# Substitutions in a nanobody directed at a Microbacteriaceae thioredoxin family protein

The nanobody covers a surface of this thioredoxin family protein made up of neighboring β-strands and the helices and loops that flank them. The surface combines hydrophobic side chains, charged groups and exposed backbone.

Target sequence: MKLLFFASSFCEPCIQTRAVLDQASTLVPALTIAELDAVSHEAEAERAGIRSTPTVIVLDQDDAEVFRAEGVPTLNQVLVALAKAV

Starting nanobody sequence: QVQLVESGGGLVQPGGSLRLSCAASGFTLDDTFVAWFRQAPGKEREGVSWLLGGKRFATYVDSVKDRFTISRHNANNTVYLQMNMLKPEDTAIYYCAANKGWIIITDEKDYEYWGQGTQVTVSS

Structure prediction before any mutation:
């Protein structure tokens, strides 16, 4: 299962989100995370509909979006989304 | 024996097209992030394209945007880079790279698996 993490510099909520994702990664070894700076990748962020950072997107096996959080997600929200992506 | 093998490089005239292939063996490209990097003579290696989650999440460096298309064909465990409207400045060795786990997409050190590269030369 894949997770996209859009972050930016000088973003305290992004630090909190990174901590949540680190916990999820430990609990779910098959989790693959791609981290992108939304400012450096502005065109990509726009195509993905990113309006703020942090934004977390979970993709299933067919690369369909099954979860999106704007702001800091809870660990439980992430784990539930990963279960849906299986 | 995990391996990525690039193919499809060659010599082409400006304005021409090439399709690069990156075939994986020893693992599946499912649940991986795949990227193409290139290194021109005398330059640092740079990211070119990233396949993060199908077409909607395909990403490109500005200099190849609208000319290059990255795609994955799971049936043959292969990622492709379609290169159109090629220019002399596209001349480089092209590498595919893949990772499981957490990556910062532009950071080469985060990619665990690399091919040996395929040469693309754009010249009259």

All structures and binding effects described here come from computation, and none has been measured. Residues are numbered sequentially along each chain, without an antibody numbering scheme. Every substitution is made in the binder, and each design is compared with the parent sequence, the best design up to that point.

## 1. Phe57Gln and Gly101Trp

In CDR2, Phe57 rests against target Leu4, Ala48, Ile57 and Leu59, while in CDR3, Gly101 forms a backbone hydrogen bond with target Ile33. For the Phe57Gln/Gly101Trp variant, we would expect binding to be much weaker than that of the parent sequence.

No reliable binding mode emerges. Glutamine may suit the hydrophobic patch poorly, and tryptophan may crowd the backbone pairing, but their effects cannot be separated.

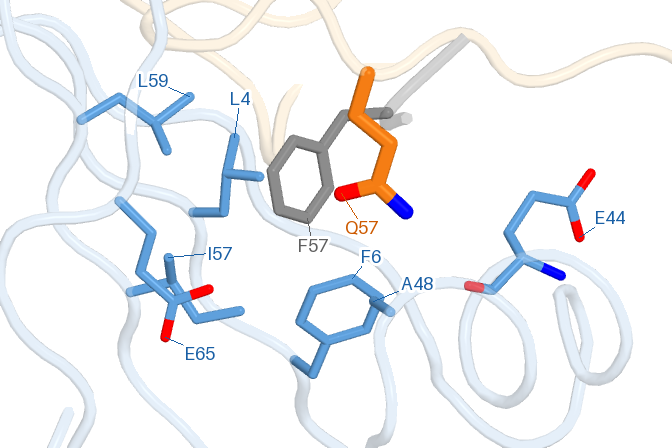
Phe57Gln overlaid on the earlier design's pose near target Leu4, Ile57 and Leu59, with the old side chain gray, the new one orange and target residues blue. Dashes in these pictures mark polar contacts in a single prediction; some don't hold up in repeat predictions, and the text doesn't count them.

## 2. Thr32Glu and Phe33Tyr

In CDR1, Thr32 only grazes target Lys2, whereas Phe33 lies across target Lys2, Leu4, Thr32, Ile33 and Ala34. Following Thr32Glu and Phe33Tyr, the complex is predicted to be about equally stable, and the parent sequence is kept.

Tyr33 preserves the packing and hydrogen-bonds to the backbone of target Leu3, Thr32 and Ala34. Glu32 remains peripheral, and binder Asp31 loses its bond to target Thr32. The new bonds may merely repay the cost of removing water from the hydroxyl.

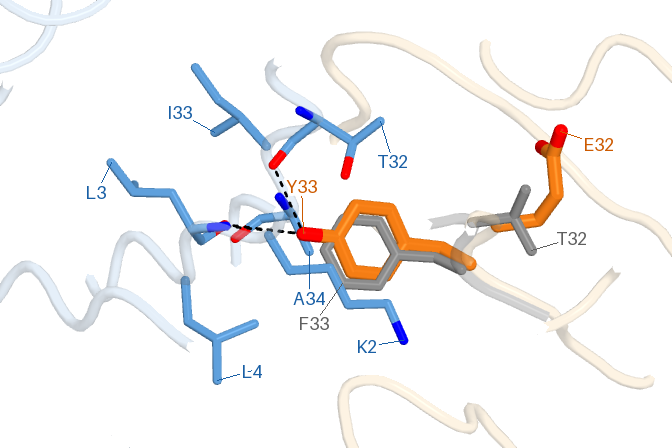
Phe33Tyr and Thr32Glu beside target Lys2, Leu4 and Thr32 to Ala34.

## 3. Thr32Tyr and Trp102Leu

Binder Thr32 has little contact with the target, but Trp102 of CDR3 covers target Phe5, Arg18, Leu21, Asp22 and Ile33 and hydrogen-bonds to Glu35. Against the target, the Thr32Tyr/Trp102Leu form is predicted to perform far worse than the parent sequence.

The model cannot place this binder with confidence. Leucine has no side-chain donor for target Glu35, which may matter, although the bulk of Tyr32 could also contribute.

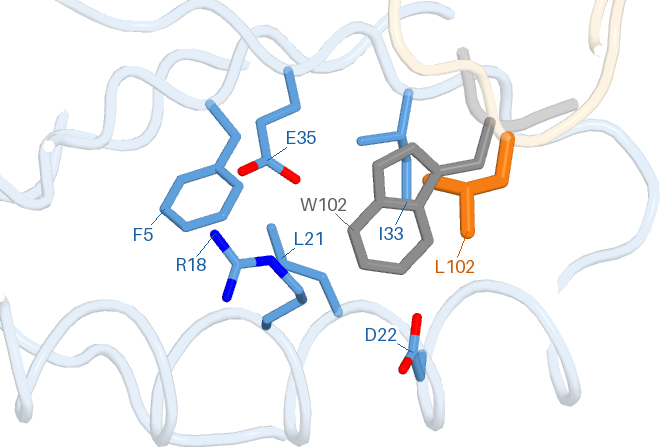
Trp102Leu with target Phe5, Arg18, Leu21, Asp22, Ile33 and Glu35.

## 4. Leu52Arg and Thr59Ser

In CDR2, Leu52 contacts target Leu36, and Thr59 contacts target Glu44. The prediction for Leu52Arg with Thr59Ser is greatly reduced binding.

The complex has no dependable geometry. A long, charged arginine at a hydrophobic contact is a plausible cause, though the loss of the threonine methyl group is not tested separately.

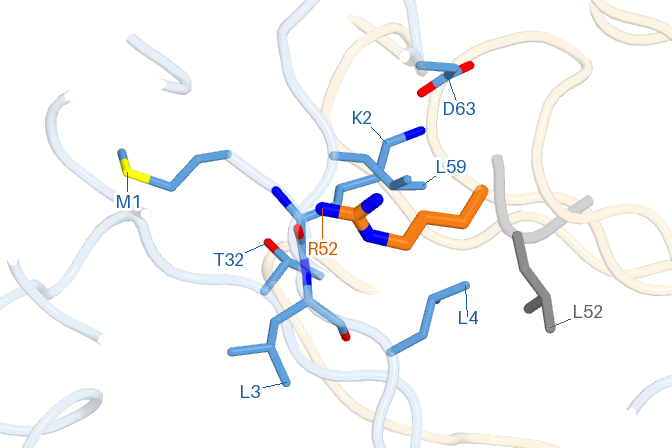
Leu52Arg overlaid on the earlier design's pose near target Lys2, Leu4 and Asp63.

## 5. Asp31Asn and Trp102Tyr

Asp31 of CDR1 touches target Met1 and hydrogen-bonds to its backbone and to target Thr32. Binder Trp102 spans the helix-side patch and bonds to target Glu35. For the Asp31Asn/Trp102Tyr variant, we would expect stronger binding, and it becomes the parent sequence.

Asn31 retains only the bond to the Met1 backbone. Tyr102 has a smaller footprint, on target Ile33 and Glu35, but still hydrogen-bonds to Glu35. An aromatic donor may therefore matter more than broad coverage, although the reduced contacts do not explain the gain.

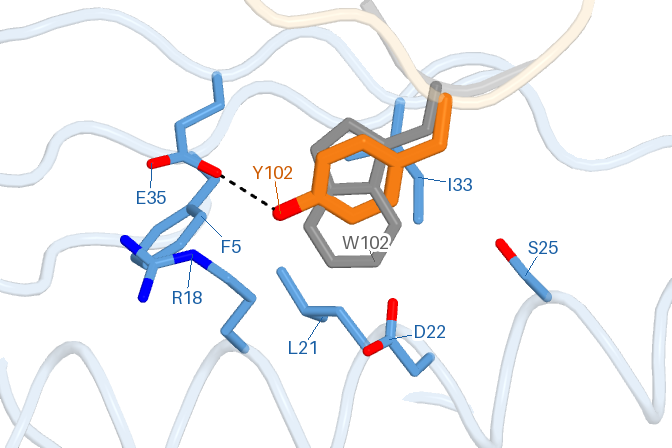
Trp102Tyr with target Phe5, Leu21, Ile33 and Glu35.

## 6. Ala58Thr

The backbone of CDR2 residue Ala58 hydrogen-bonds to target Arg47. Following Ala58Thr, the complex is predicted to be more stable, and the substitution is carried forward.

Thr58 only brushes target Glu44 and Arg47, so direct contacts do not account for the improvement. Its β-branched side chain may favor the local extended conformation.

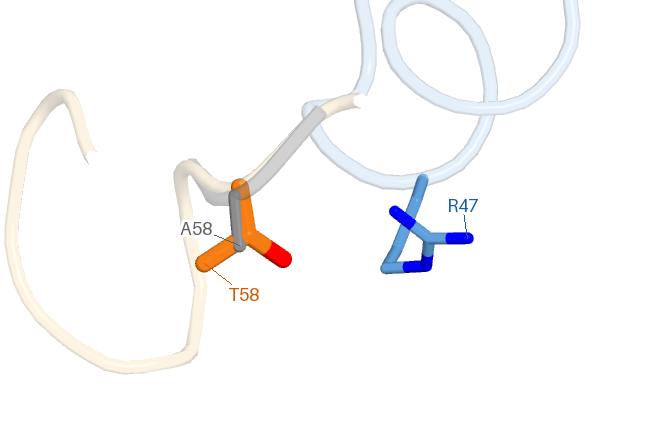
Ala58Thr beside target Arg47.

## 7. Asn31Tyr and Tyr102Ile

In the current parent sequence, Asn31 touches and hydrogen-bonds to target Met1, while Tyr102 engages target Ile33 and Glu35. Against the target, the Asn31Tyr/Tyr102Ile form is predicted to perform much worse than the parent sequence.

Tyr31 gives up the Met1 hydrogen bond but bonds to target Gln61 and Thr32. Ile102 touches only target Ile33. Binder Ile104 also loses target Glu35, and binder Trp50 and Thr59 lose target His41. As in design 3, removal of the aromatic donor at 102 is a likely, though not isolated, cause.

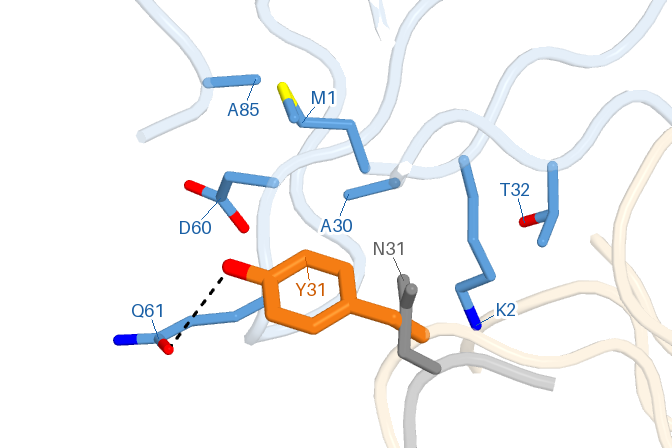
Asn31Tyr with target Met1, Thr32 and Gln61.

## 8. Thr58Tyr and Gly101Leu

Binder Thr58 sits loosely beside target Glu44 and Arg47, and Gly101 pairs with the backbone of target Ile33. Together, Thr58Tyr and Gly101Leu are predicted to reduce binding sharply.

No credible docked arrangement is found. As in design 1, a side chain at 101 may hinder the close approach of CDR3, but Tyr58 could share responsibility.

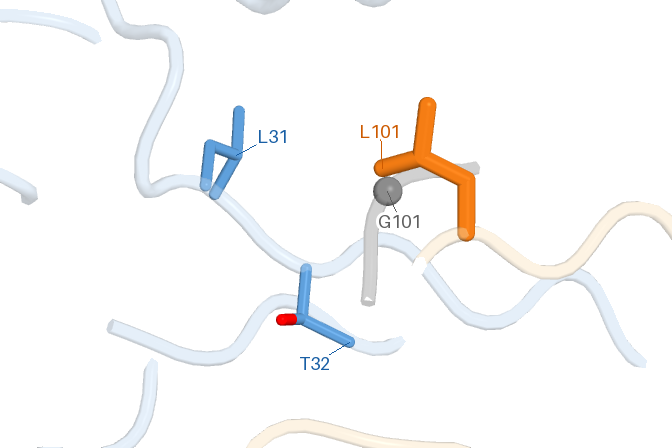
Gly101Leu near target Leu31 and Thr32.

## 9. Gly54Ser

Gly54 in CDR2 hydrogen-bonds through its backbone to target Asp63. For the Gly54Ser variant, we would expect weaker binding than for the parent sequence.

Ser54 keeps that bond and adds one to the backbone of target Gln61, while binder Lys100 gains a bond to target Thr32. These contacts do not explain the decline. In this background, the loop may pay a conformational price for losing glycine.

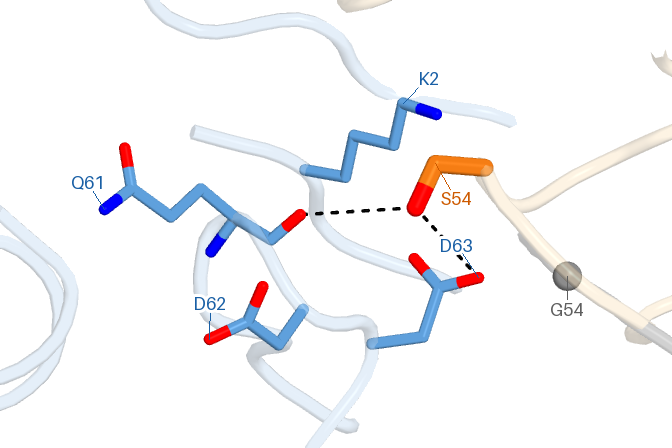
Gly54Ser near target Lys2, Gln61 and Asp63, with the old binder overlaid on the new pose.

## 10. Thr32Val and Asn99Arg

The backbone of binder Thr32 now hydrogen-bonds to target Lys2, and Asn99 of CDR3 lightly touches target Thr32. Following Thr32Val and Asn99Arg, the complex is predicted to be far less stable.

Val32 loses the Lys2 bond and Arg99 finds no consistent partner, although binder Phe57 gains contact with target Glu44. Either substitution might disturb how CDR1 and CDR3 are held against the target.

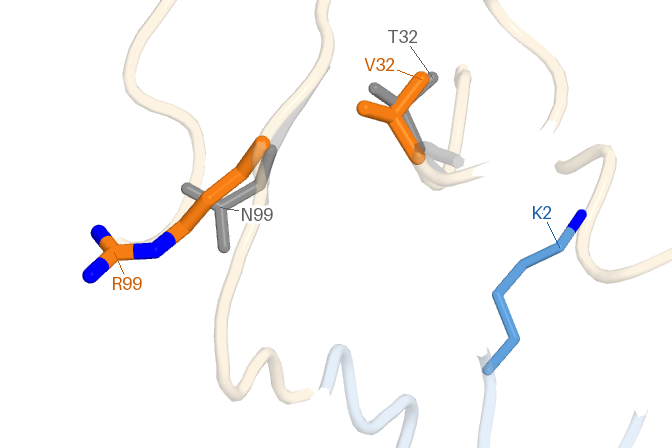
Thr32Val and Asn99Arg with target Lys2.

## 11. Thr32Glu and Asn99Leu

The same binder residues are replaced: Thr32, bonded to target Lys2, and Asn99, at the edge of target Thr32. Against the target, the Thr32Glu/Asn99Leu form is predicted to perform worse than the parent sequence.

Both new residues only skim target Thr32. The Lys2 bond disappears, and binder Asn31 releases target Met1. Binder Lys55 and Phe57 gain contacts with target Asp63, and Tyr102 with target Leu21, but these apparently do not offset the loosening of CDR1.

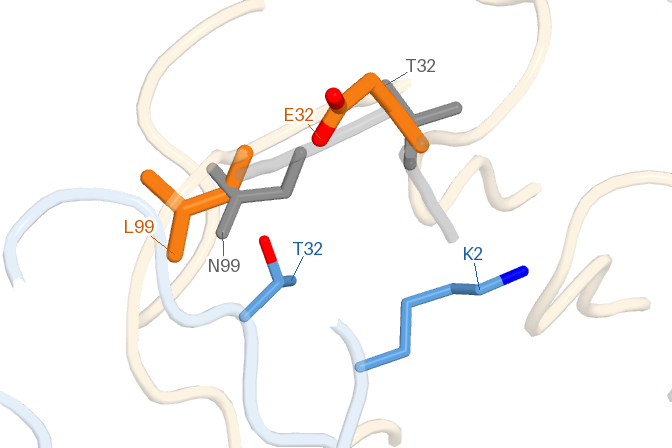
Thr32Glu and Asn99Leu with target Lys2 and Thr32.

## 12. Phe33Ile and Ile103Val

Binder Phe33 lies over target Lys2, Leu4 and Thr32 to Ala34. Ile103 of CDR3 touches target Ala34 and pairs with the backbone of target Ile33 and Glu35. The prediction for Phe33Ile with Ile103Val is enhanced binding, and this design becomes the parent sequence.

Binder Ile33 contacts only target Thr32 and Ala34, and Val103 keeps the backbone pairing without the Ala34 contact. New backbone bonds run from binder Leu52 to target Lys2 and from binder Lys100 to target Thr32, while Asn31 loses its packing on target Met1. The smaller side chains may jointly let the loops settle closer.

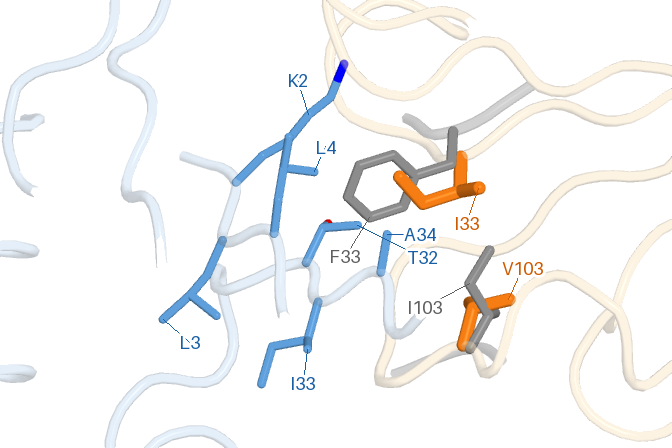
Phe33Ile and Ile103Val with target Lys2, Leu4 and Thr32 to Ala34.

## 13. Thr58Arg and Gly101Ile

In this parent sequence, the backbone of Thr58 bonds to target Arg47, and that of Gly101 to target Ile33. For the Thr58Arg/Gly101Ile variant, we would expect weaker binding.

Both bonds survive, and binder Asn31, Arg56 and Val103 gain contacts, so the contacts alone do not explain the result. Position 101 can evidently hold a side chain, though perhaps with strain, and Arg58 brings positive charge near target Arg47.

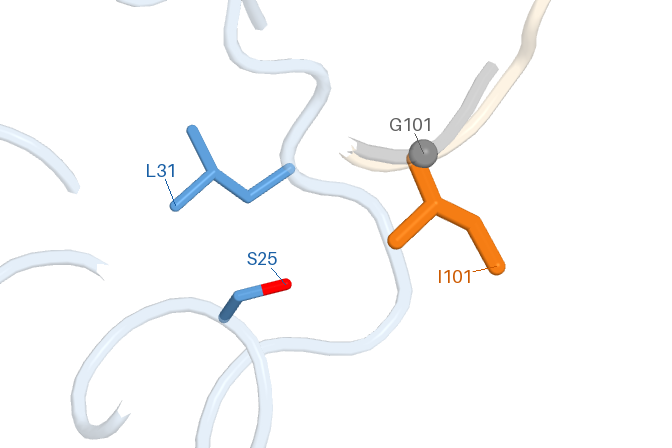
Gly101Ile near target Ser25 and Leu31.

## 14. Thr58Val and Ile105Leu

Binder Thr58 bonds to target Arg47. Ile105 of CDR3 contacts target Ala34, Leu36 and His41 and pairs with the Glu35 backbone. Following Thr58Val and Ile105Leu, the complex is predicted to be less stable.

Val58 loses the Arg47 bond, and Leu105 loses only His41. Binder Leu52 trades its target Leu36 contact and Lys2 bond for packing on target Lys2 and Thr32, and the bond to target Asp63 passes from Gly54 to Lys55. This shift in CDR2 may be costly. Since valine is also β-branched, the hydroxyl of Thr58 may matter, unless Leu105 is responsible.

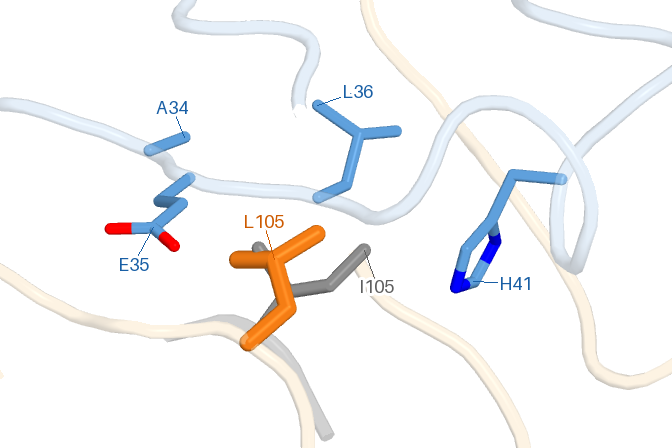
Ile105Leu with target Ala34, Glu35, Leu36 and His41.

## 15. Gly54Ser and Asn99Ser

Binder Gly54 bonds through its backbone to target Asp63, and Asn99 has marginal contact with target Thr32. Against the target, the Gly54Ser/Asn99Ser form is predicted to perform better than the parent sequence, which it replaces.

Ser54 bonds to target Gln61 and Asp63 as in design 9, and Ser99 stays peripheral. Binder Gly53 and Lys55 gain backbone bonds to target Lys2 and Asp63, respectively, and Leu52 reaches target Leu4. Framework Arg72 loses both its salt bridge with target Asp63 and its like-charge approach to Lys2, and binder Lys100 releases target Thr32. Because Gly54Ser alone was unfavorable earlier, the gain may depend on Ser99 or on the substitutions from design 12.

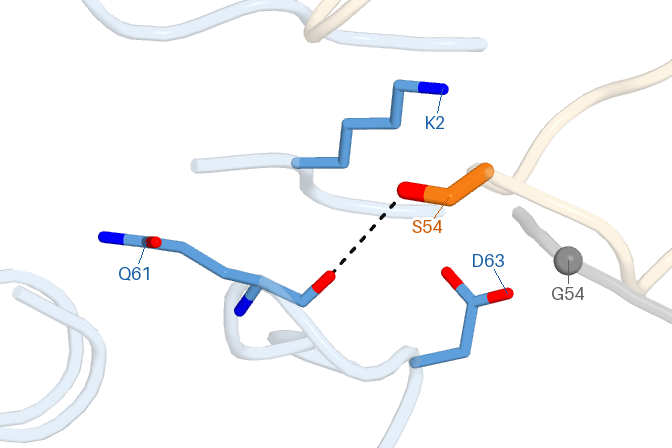
Gly54Ser with target Lys2, Gln61 and Asp63.

## 16. Ser54Gly and Phe57Asp

Binder Ser54 bonds to target Gln61 and Asp63, while Phe57 rests on target Leu4, Leu59 and Asp63. Together, Ser54Gly and Phe57Asp are predicted to reduce binding.

Gly54 loses those bonds, and binder Arg56 loses its backbone bond and packing with target Asp63. Asp57 gives up the hydrophobic contacts and lies near the like-charged target Glu44. Together with design 1, this suggests that position 57 prefers a nonpolar side chain, although neither design isolates it.

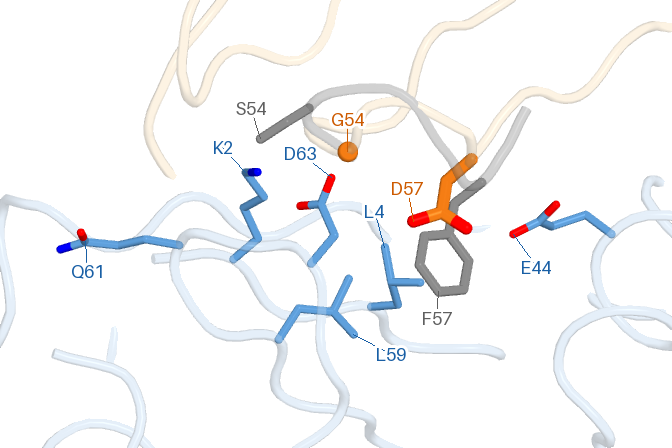
Phe57Asp and Ser54Gly with target Leu4, Glu44, Leu59, Gln61 and Asp63.

## The final design and what the target favors

Design 15 is the best overall, with a confidently modelled interface and predicted binding far stronger than that of the starting nanobody. It carries Asp31Asn, Phe33Ile, Gly54Ser, Ala58Thr, Asn99Ser, Trp102Tyr and Ile103Val.

Final nanobody sequence: QVQLVESGGGLVQPGGSLRLSCAASGFTLDNTIVAWFRQAPGKEREGVSWLLGSKRFTTYVDSVKDRFTISRHNANNTVYLQMNMLKPEDTAIYYCAASKGYVIITDEKDYEYWGQGTQVTVSS

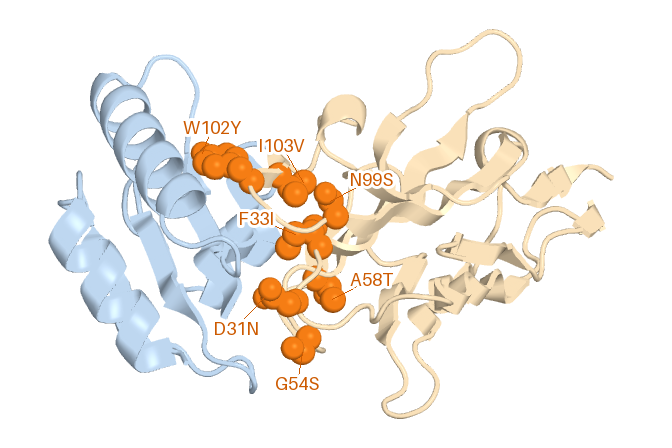
The whole final complex, with the target pale blue, the binder pale orange and side chains that differ from the start shown as orange spheres.

The predictions favor a binder whose CDR3 pairs with the backbone of target Ile33 and Glu35 through positions 101, 103 and 105. Glycine at 101, valine at 103 and isoleucine at 105 suit this pairing, and 102 appears to need an aromatic hydrogen-bond donor for target Glu35. In CDR2, the predictions favor hydrophobic Leu52 and Phe57 over target Leu4, Leu36 and Leu59, threonine at 58, and backbone bonds to target Lys2 and Asp63. Serine at 54 is favored only in the later background, alongside Ser99. In CDR1, Asn31, Thr32 and a compact Ile33 suit the start of the target chain and the adjacent strand.

The predictions argue against large side chains at 99 or 101, aliphatic residues at 102, arginine at 52 and polar residues at 57, although each was tested only with a second substitution. Additional contacts are not in themselves a reliable guide, since several of the favored designs have smaller side chains that touch less of the target.